Editing a minibinder against a Rokubacteria zinc-finger protein

The starting design is an 80-residue minibinder that lays two helices against its target, a transcription factor zinc-finger domain-containing protein from a Candidatus Rokubacteria bacterium.

Starting design: DDEELEKELIEFIKSLKEKIKKLLNNKGSKLYKRRKRWLIKHYKSIKKVYKIYAKHYEISEELKEAFKELEKVYKELKKQ

Target, possibly one domain of the protein: MYAIPPRLEVAPEPQLTGVSCPDCGGSLSVEPEGKRADLVFKCRVGHTYSVTELLVAKEERLHARLWTAYTAMMELEALLHDLAAREANEDGRQRYAQRGEVARRQAGRLRRLIEDDTPLTLPAEGDAT

A model of the two together, with the target as the first chain:
């Protein structure tokens, strides 16, 4: 059923959320939509999200950033490994090796965060919760 | 220390393989398409890490086999 818009201007003003758009990185505003006042998030370039869509997208971005950090840590470890192998000074070799061990430990911590697939923000599938 | 790094990578690869297998056994899930997209990206990331490791270390047969098995389930996932 189409509806004739109310003559009264009752829609609340969109409010800035301080939350970035998962697609473009721009600021999201939020406003209620429809009679149930379901929240809709919108960025300036037109990306829109329900609450569920936003939560899923933000968690996906979080995991992508964890993977980026893990990869960077593994690259740093590999660099330190090579620098240790090329260093003529014994104290320098030990310093590089010690930093490599730190990188390995931190990579393990990042791995464990990535492997923990317990949703931080995802609602249960379905509306029954 | 090199043995510990390799062990960690092997376990990570095996964990990702099992997640892909679990998704393939749950194709009816409402989250299937999103989870598939996620695991494809994870595979690409771990492949990059594997290549970094291979440039700087000798690759054990255990590590080679772990990655080969992961690649098999990834290819099955992509066939859809």
């Amino acid at each position: 059923m189409y509806a004739i818009p109310p003559r009264l201007e009752v829609a609340p003003e969109p409010q800035l959320t301080g939350v970035s758009c998962p697609d473009c990185g721009g600021s999201l505003s939020v406003e209620p939509e429809g009679k149930r006042a379901d929240l809709v998030f919108k960025c300036r370039v037109g990306h829109t999200y329900s609450v569920t869509e936003l939560l899923v997208a933000k968690e996906e971005r979080l995991h992508a950033r964890l993977w980026t950090a893990y990869t960077a840590m593994m690259e740093l470890e590999a660099l330190l490994h090579d620098l240790a192998a090329r260093e003529a000074n014994e104290d320098g070799r030990q310093r590089y090796a010690q930093r490599g061990e730190v990188a390995r430990r931190q990579a393990g911590r990042l791995r464990r965060l990535i492997e923990d697939d317990t949703p931080l923000t995802l609602p249960a599938e379905g509306d029954a919760t | 220390d090199d043995e510990e790094l390799e062990k960690e990578l092997i376990e990570f690869i095996k964990s990702l393989k099992e997640k892909i297998k679990k998704l393939l056994n749950n194709k009816g899930s409402k989250l299937y398409k999103r989870r598939k997209r996620w695991l494809i990206k994870h595979y690409k990331s771990i492949k990059k890490v594997y290549k970094i490791y291979a440039k700087h270390y000798e690759i054990s047969e255990e590590l080679k086999e772990a990655f080969k098995e992961l690649e098999k389930v990834y290819k099955e996932l992509k066939k859809q």

All structures and outcomes here are computed, and none has been tested by experiment.

From the binder's first helix, L5 rests on target M74 and R104, and F12 on target W67, Y70, R111, I114 and E115. The second helix runs along the target from V56 to D82, with binder H42, S45 and I46 gathered around target W67. Each mutant is made from, and compared with, the best design so far, called the template. Edited positions always belong to the binder.

What does R37→P + K48→L + I52→K do? R37 grazes target E60, K48 lies on target T71 and pairs with target E75, and I52 also touches that glutamate.

Result: Predicted binding is far weaker, with no reliable pose. Proline may disrupt the second helix, and leucine cannot form a salt bridge, but the three effects cannot be separated.

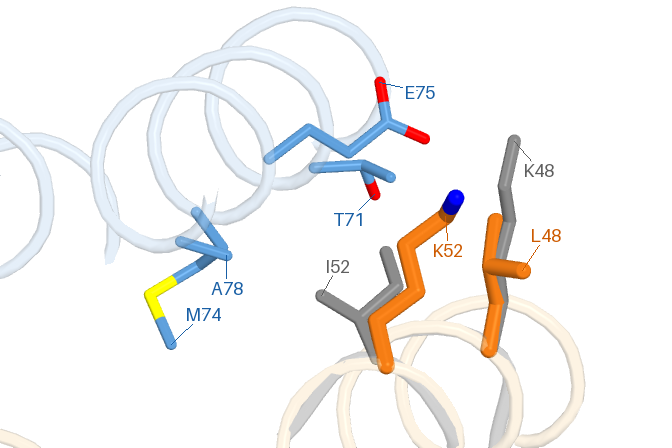
I52→K and K48→L, overlaid on the template pose near target T71, M74, E75 and A78, with old side chains gray, new ones orange and target residues blue. Dashes in these pictures mark polar contacts in a single prediction; the description keeps to bonds found in a majority of the models.

How does L39→Y fare? L39, in the second helix, has no lasting contact with the target.

Result: Predicted binding is improved, and Y39 joins the template. It hydrogen-bonds to D117 in a target loop, probably because tyrosine has the reach and hydroxyl that leucine lacks. Binder E8 also gains contacts with target R104 and R111, while binder D2 loses its salt bridge to R104.

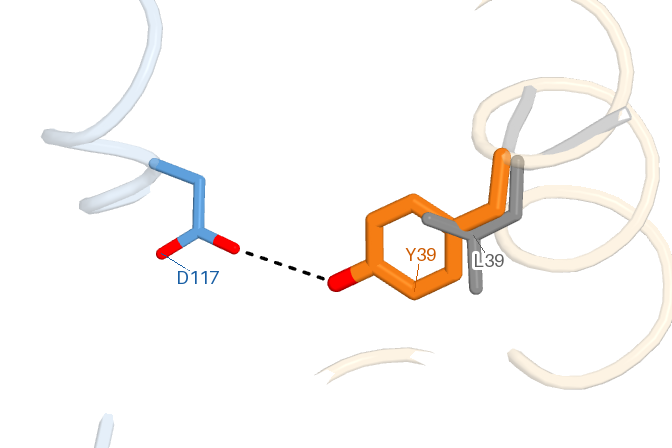
L39→Y beside target D117.

Does H56→Y change the picture? At the end of the second helix, H56 rests on target A78 and D82 and hydrogen-bonds to target H81 and D82.

Result: The mutant scores far below the template. Tyrosine keeps the packing but makes neither hydrogen bond, suggesting that the site needs histidine's ring nitrogens and compact shape.

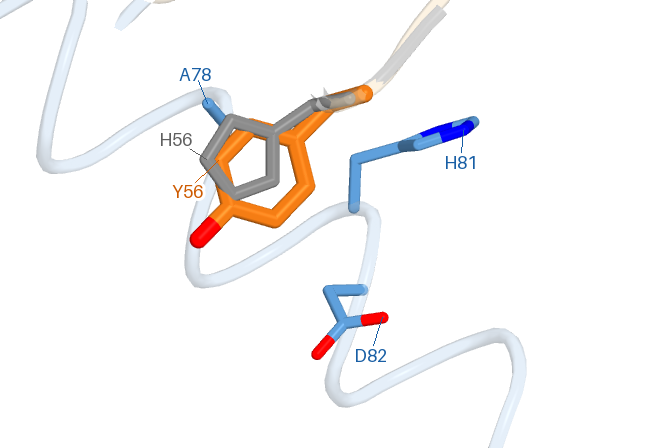
H56→Y among target A78, H81 and D82.

What follows from H42→I? H42 both packs against target W67 and hydrogen-bonds to it.

Result: The edit is predicted to be very harmful, and no dependable pose emerges. Isoleucine has no polar group in its side chain, so the missing hydrogen bond is a plausible cause.

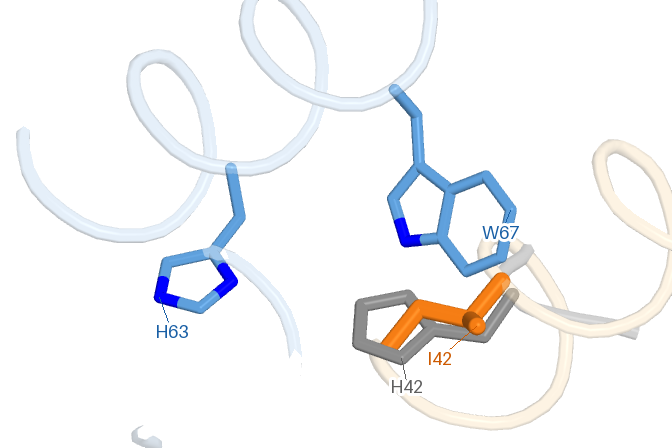
H42→I overlaid on the template pose, near target H63 and W67.

How does W38→H compare? W38, a helical turn earlier, lies against target E59 and H63.

Result: The modelled interaction gets weaker and the binder shifts. H38 touches target E60 and H63, hydrogen-bonding to the former's backbone and to the latter, while binder E8 loses its bonds to target R104 and R111. The new polar contacts apparently cannot replace tryptophan's broad surface.

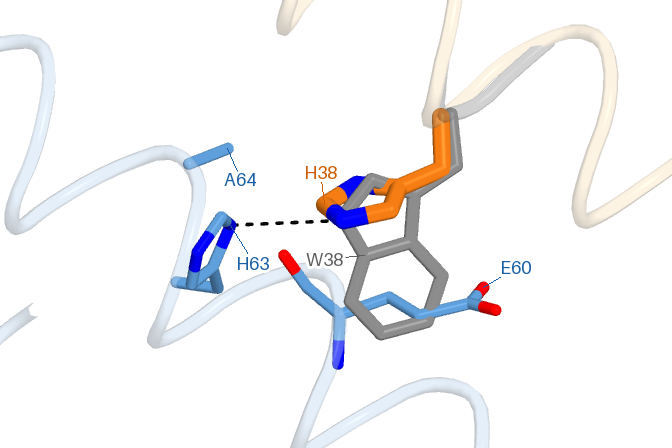
W38→H near target E60, H63 and A64, with the old binder overlaid on the new pose.

What about L31→E + S45→I + I52→L? L31 sits in a loop without a steady partner, S45 lies against target W67, and I52 against target E75.

Result: Predicted binding is greatly reduced, and the binder cannot be placed with confidence. A bulky isoleucine might crowd target W67, though any of the three edits could be responsible.

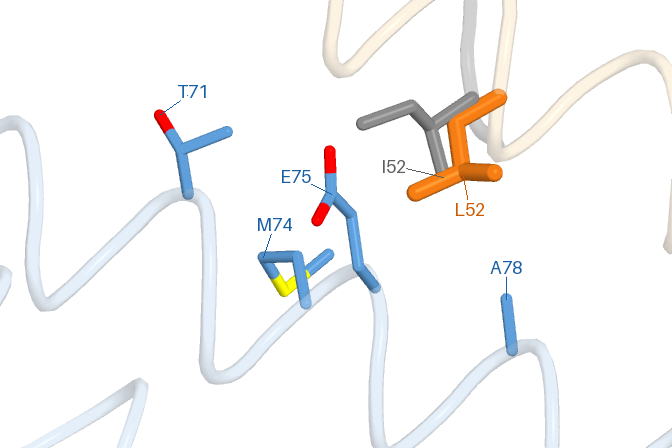
I52→L near target T71, M74, E75 and A78.

What is the effect of R34→L? Near the start of the second helix, R34 lies on target V56 and E60 and forms a salt bridge with the latter.

Result: This mutant scores far below the template and has no trustworthy pose. Leucine is shorter and uncharged, which probably suits this acidic stretch of the target poorly.

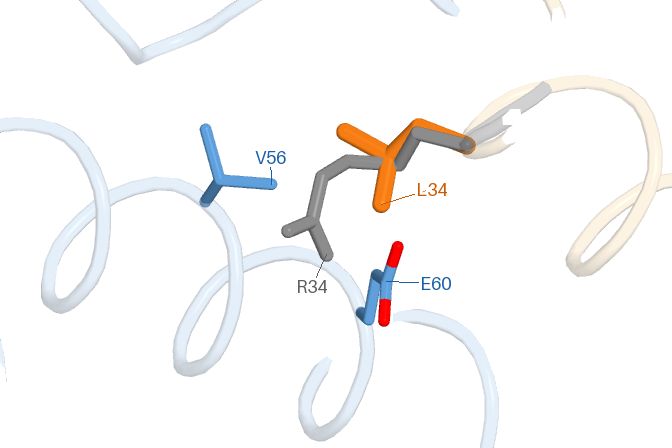
R34→L overlaid on the template pose, near target V56 and E60.

Where does K48→R lead? In the current template, K48 touches target T71.

Result: Predicted binding is weaker. Arginine keeps that contact and adds a salt bridge to target E75, and binder K41 gains one to target E60, while binder E8 loses a backbone hydrogen bond to target R111. These contacts do not readily explain the decline.

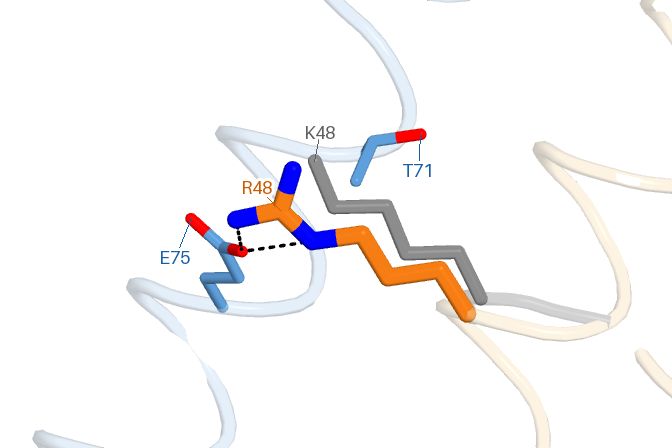
K48→R beside target T71 and E75.

How does R35→L + I46→M + V49→I turn out? R35 pairs with target D117, I46 touches target W67, and V49 sits among target Y70, T71 and M74.

Result: Predicted binding is essentially unchanged, and the template stays. M46 and I49 keep the same partners, as similar hydrophobic residues might. L35 leaves the interface, and binder E8 and R34 each lose a salt bridge, so those pairings seem dispensable here, unless gains conceal their cost.

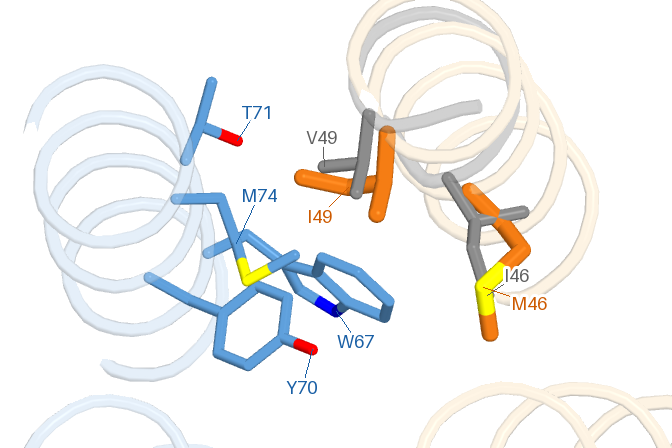
V49→I and I46→M against target W67, Y70, T71 and M74.

What happens with H42→D? The histidine still provides packing and a hydrogen bond at target W67.

Result: The modelled interaction gets much weaker, leaving no credible pose. Aspartate can accept hydrogen bonds, so polarity alone appears insufficient in this template. There are no contacts to show why.

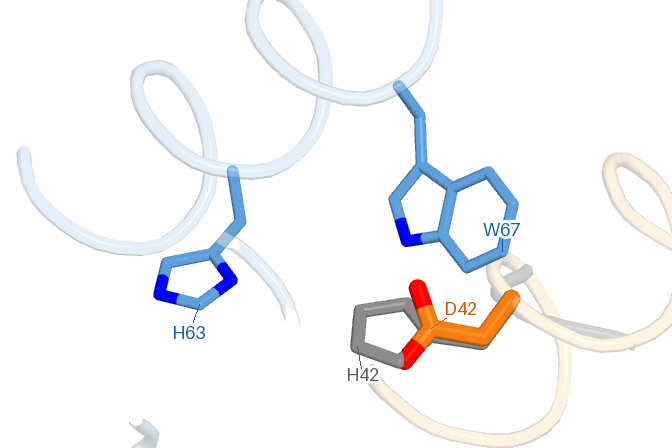
H42→D overlaid on the template pose, near target H63 and W67.

What does S45→D bring? The small, neutral S45 lies against target W67.

Result: Predicted binding is much weaker and the pose moves. D45 leaves the tryptophan and only brushes target T68, while binder E8 loses its bonds to target R104 and R111. The cost of burying a charge against the aromatic ring may drive the shift.

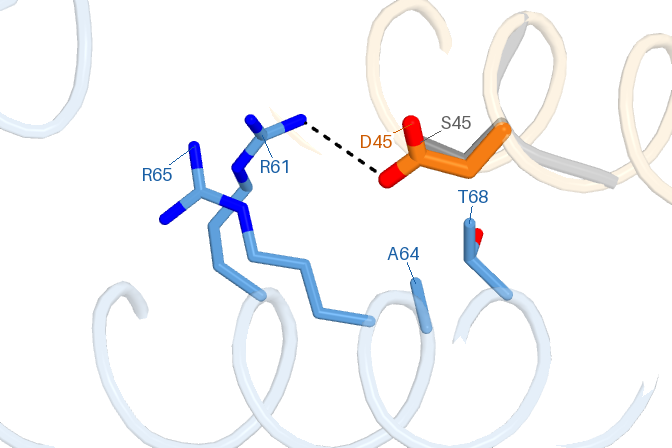
S45→D near target R61, A64, R65 and T68, with the old binder overlaid on the new pose.

And S45→N? It replaces the same serine beside target W67.

Result: The mutant scores above the template, and N45 is carried forward. Asparagine stays on the tryptophan, perhaps offering more surface than serine without aspartate's charge. Contacts also change elsewhere: binder D2 gains a hydrogen bond to target H81, for example, and binder R34 loses its salt bridge to target E60. The benefit may therefore not be purely local.

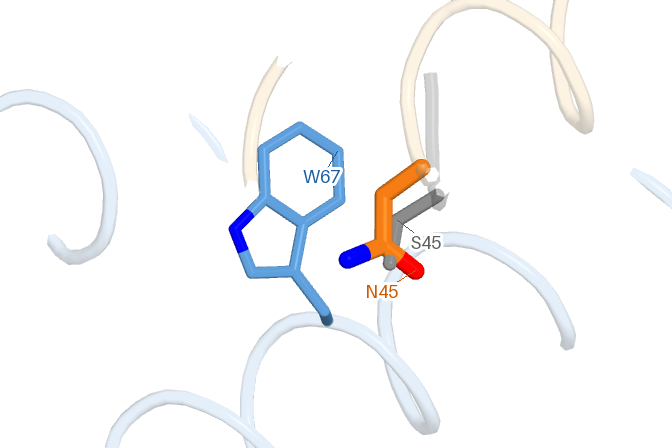
S45→N beside target W67.

How does V49→M perform? V49 now packs against target Y70 and M74.

Result: The edit is predicted to be harmful. Methionine keeps both partners, but the first helix rearranges its contacts, with binder L5 leaving target M74. Since isoleucine was tolerated in an earlier combination, this spot may prefer a compact, branched side chain to a long one.

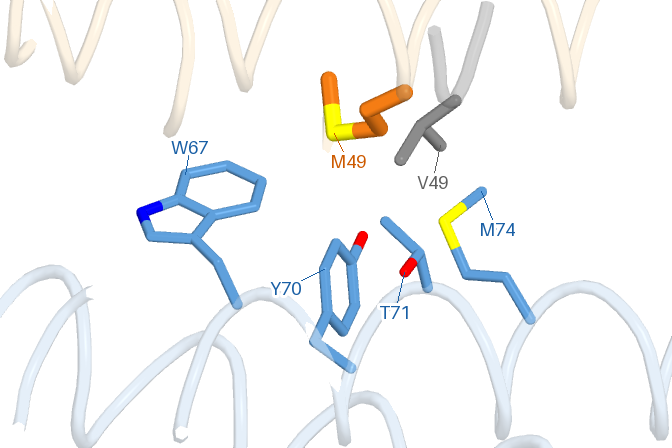
V49→M among target W67, Y70, T71 and M74.

What comes of H42→D + K48→R + Y57→R? H42 bonds to target W67, K48 touches target T71, and Y57, in the loop after the second helix, rests on target A78 and H81.

Result: Predicted binding is stronger, and all three edits enter the template. D42 hydrogen-bonds to target H63 and W67, and R48 stays on target T71. R57 forms a salt bridge with target E77 and both packs and hydrogen-bonds with target H81. That charge pairing could help, but no mutant tests it alone. The other two edits each scored lower singly, before N45 was present, so their effects may depend on context.

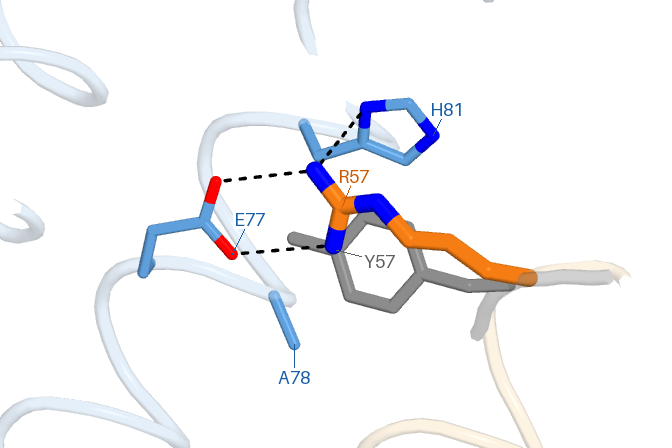
Y57→R beside target E77, A78 and H81.

How does L5→S + D42→S + I46→M compare? L5 covers target M74, E77 and R104, D42 bonds to target H63 and W67, and I46 touches target W67.

Result: Together the edits are predicted to be harmless but bring no clear gain, and are not kept. S5 trades packing for a hydrogen bond to target E77. S42 still bonds to target W67, and M46 still packs there. Preserving the contacts around this tryptophan may be what matters most.

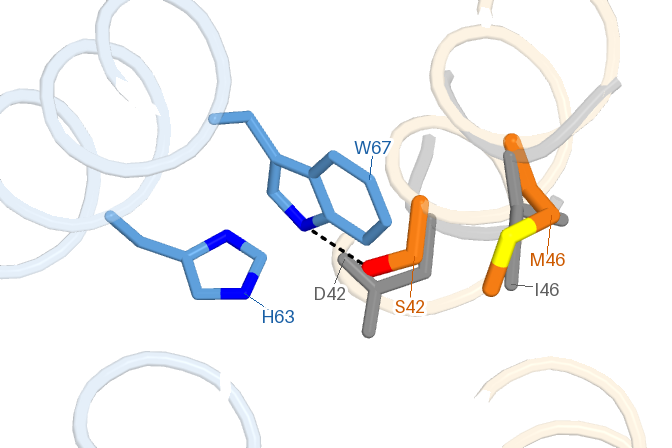
D42→S and I46→M near target H63 and W67.

What does N45→L do? N45 lies against target W67.

Result: Predicted binding is sharply reduced, with no convincing pose. Leucine is close to asparagine in size but wholly nonpolar. Taken with the serine and aspartate outcomes, this suggests that the position favors a side chain that is polar yet neutral.

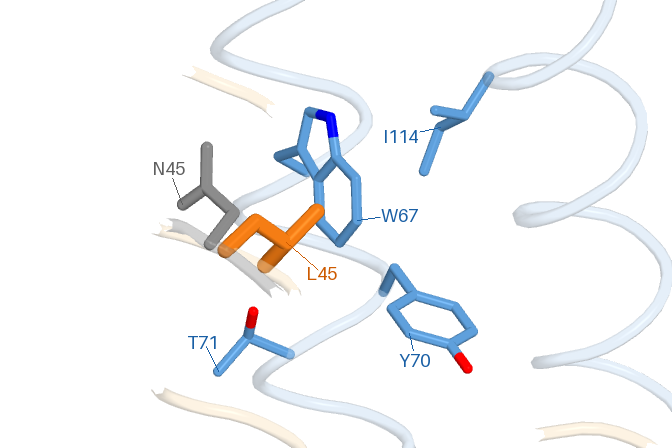
N45→L overlaid on the template pose, near target W67, Y70, T71 and I114.

What is the effect of E8→D + F12→L + I52→M? E8 links target R104 and R111, F12 sits among target W67, Y70, R111, I114 and E115, and I52 touches target E75.

Result: The modelled interaction gets far weaker. D8 pairs with target R111 but leaves R104, L12 no longer reaches target I114, and M52 adds contact with target M74. Binder S15 and K19 also lose their bonds to target E115 and D117. Shortening two side chains may loosen the first helix, although no edit is isolated.

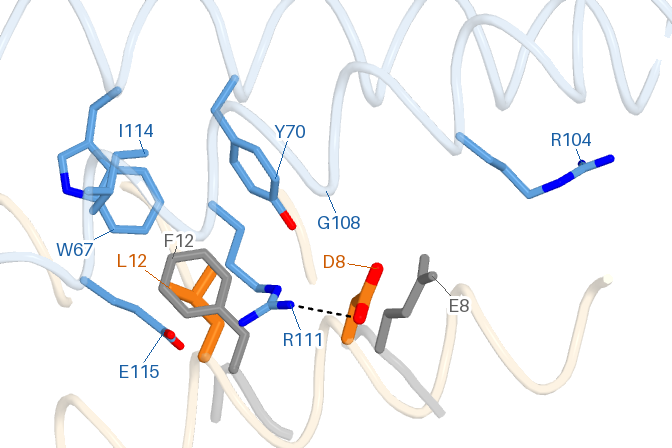
F12→L and E8→D near target W67, Y70, R104, G108, R111, I114 and E115.

How does R35→H + W38→K + D42→H fare? R35 skims target D117 and P119, W38 covers target E59, E60 and H63, and D42 bonds to target H63 and W67.

Result: It scores far below the template. H35 has no steady partner, K38 abandons the tryptophan's patch to pair with target D117, and H42 bonds to target W67 but not H63. Losing W38 is a reasonable suspect given the earlier single edit there, but the blame may be shared.

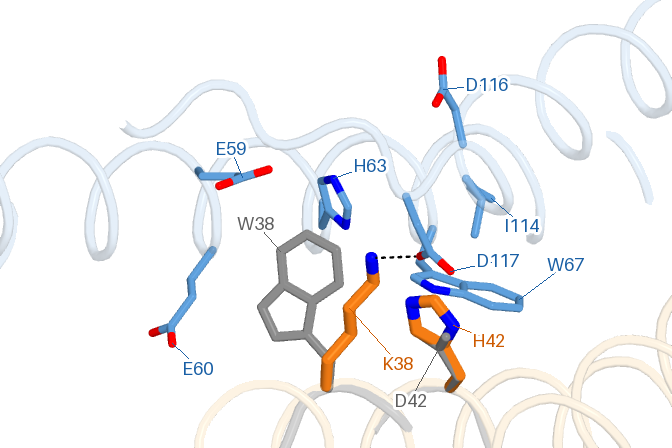
W38→K and D42→H near target E59, E60, H63, W67, I114, D116 and D117.

What happens with E11→D? In the first helix, E11 forms a salt bridge with target R111.

Result: Predicted binding is about the same, and E11 is retained. The shorter aspartate only just reaches the arginine, which suggests that this salt bridge contributes little.

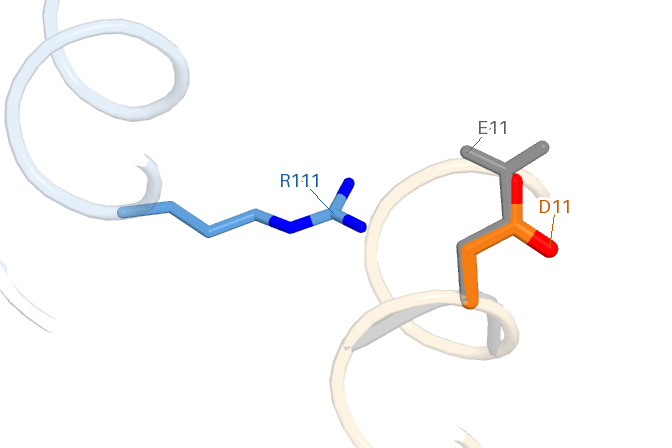
E11→D beside target R111.

The best design overall carries L39→Y + H42→D + S45→N + K48→R + Y57→R. It scores far above the starting design, and its interface is predicted with confidence.

Final design: DDEELEKELIEFIKSLKEKIKKLLNNKGSKLYKRRKRWYIKDYKNIKRVYKIYAKHREISEELKEAFKELEKVYKELKKQ

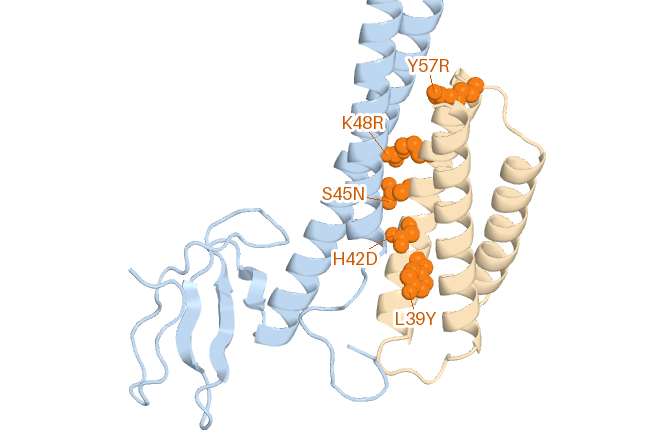
The final complex, with the target pale blue, the binder pale orange and side chains changed from the start as orange spheres.

The predictions favor a binder built around target W67, with a neutral polar residue at 45, preferably asparagine, a hydrophobic one at 46, and a hydrogen-bonding one at 42, where the suitable choice depends on the rest of the design. They favor a compact, branched residue at 49 against target Y70 and M74. Keeping F12 and E8 on the first helix also looks prudent, though they were only changed in combination.

Toward the target's acidic E59 and E60, the favored binder residues are the positive R34 and the broad aromatic W38, with Y39 reaching target D117. At the other end, binder H56 bonds to target D82, and R57 complements target E77 and H81, though its own contribution is untested.

The predictions argue against leucine at 34 or 45, aspartate at 45, isoleucine at 42, smaller replacements for W38, methionine at 49 and tyrosine at 56. An added salt bridge is no guarantee of stronger predicted binding: this target appears to reward side chains that preserve the fit of both helices.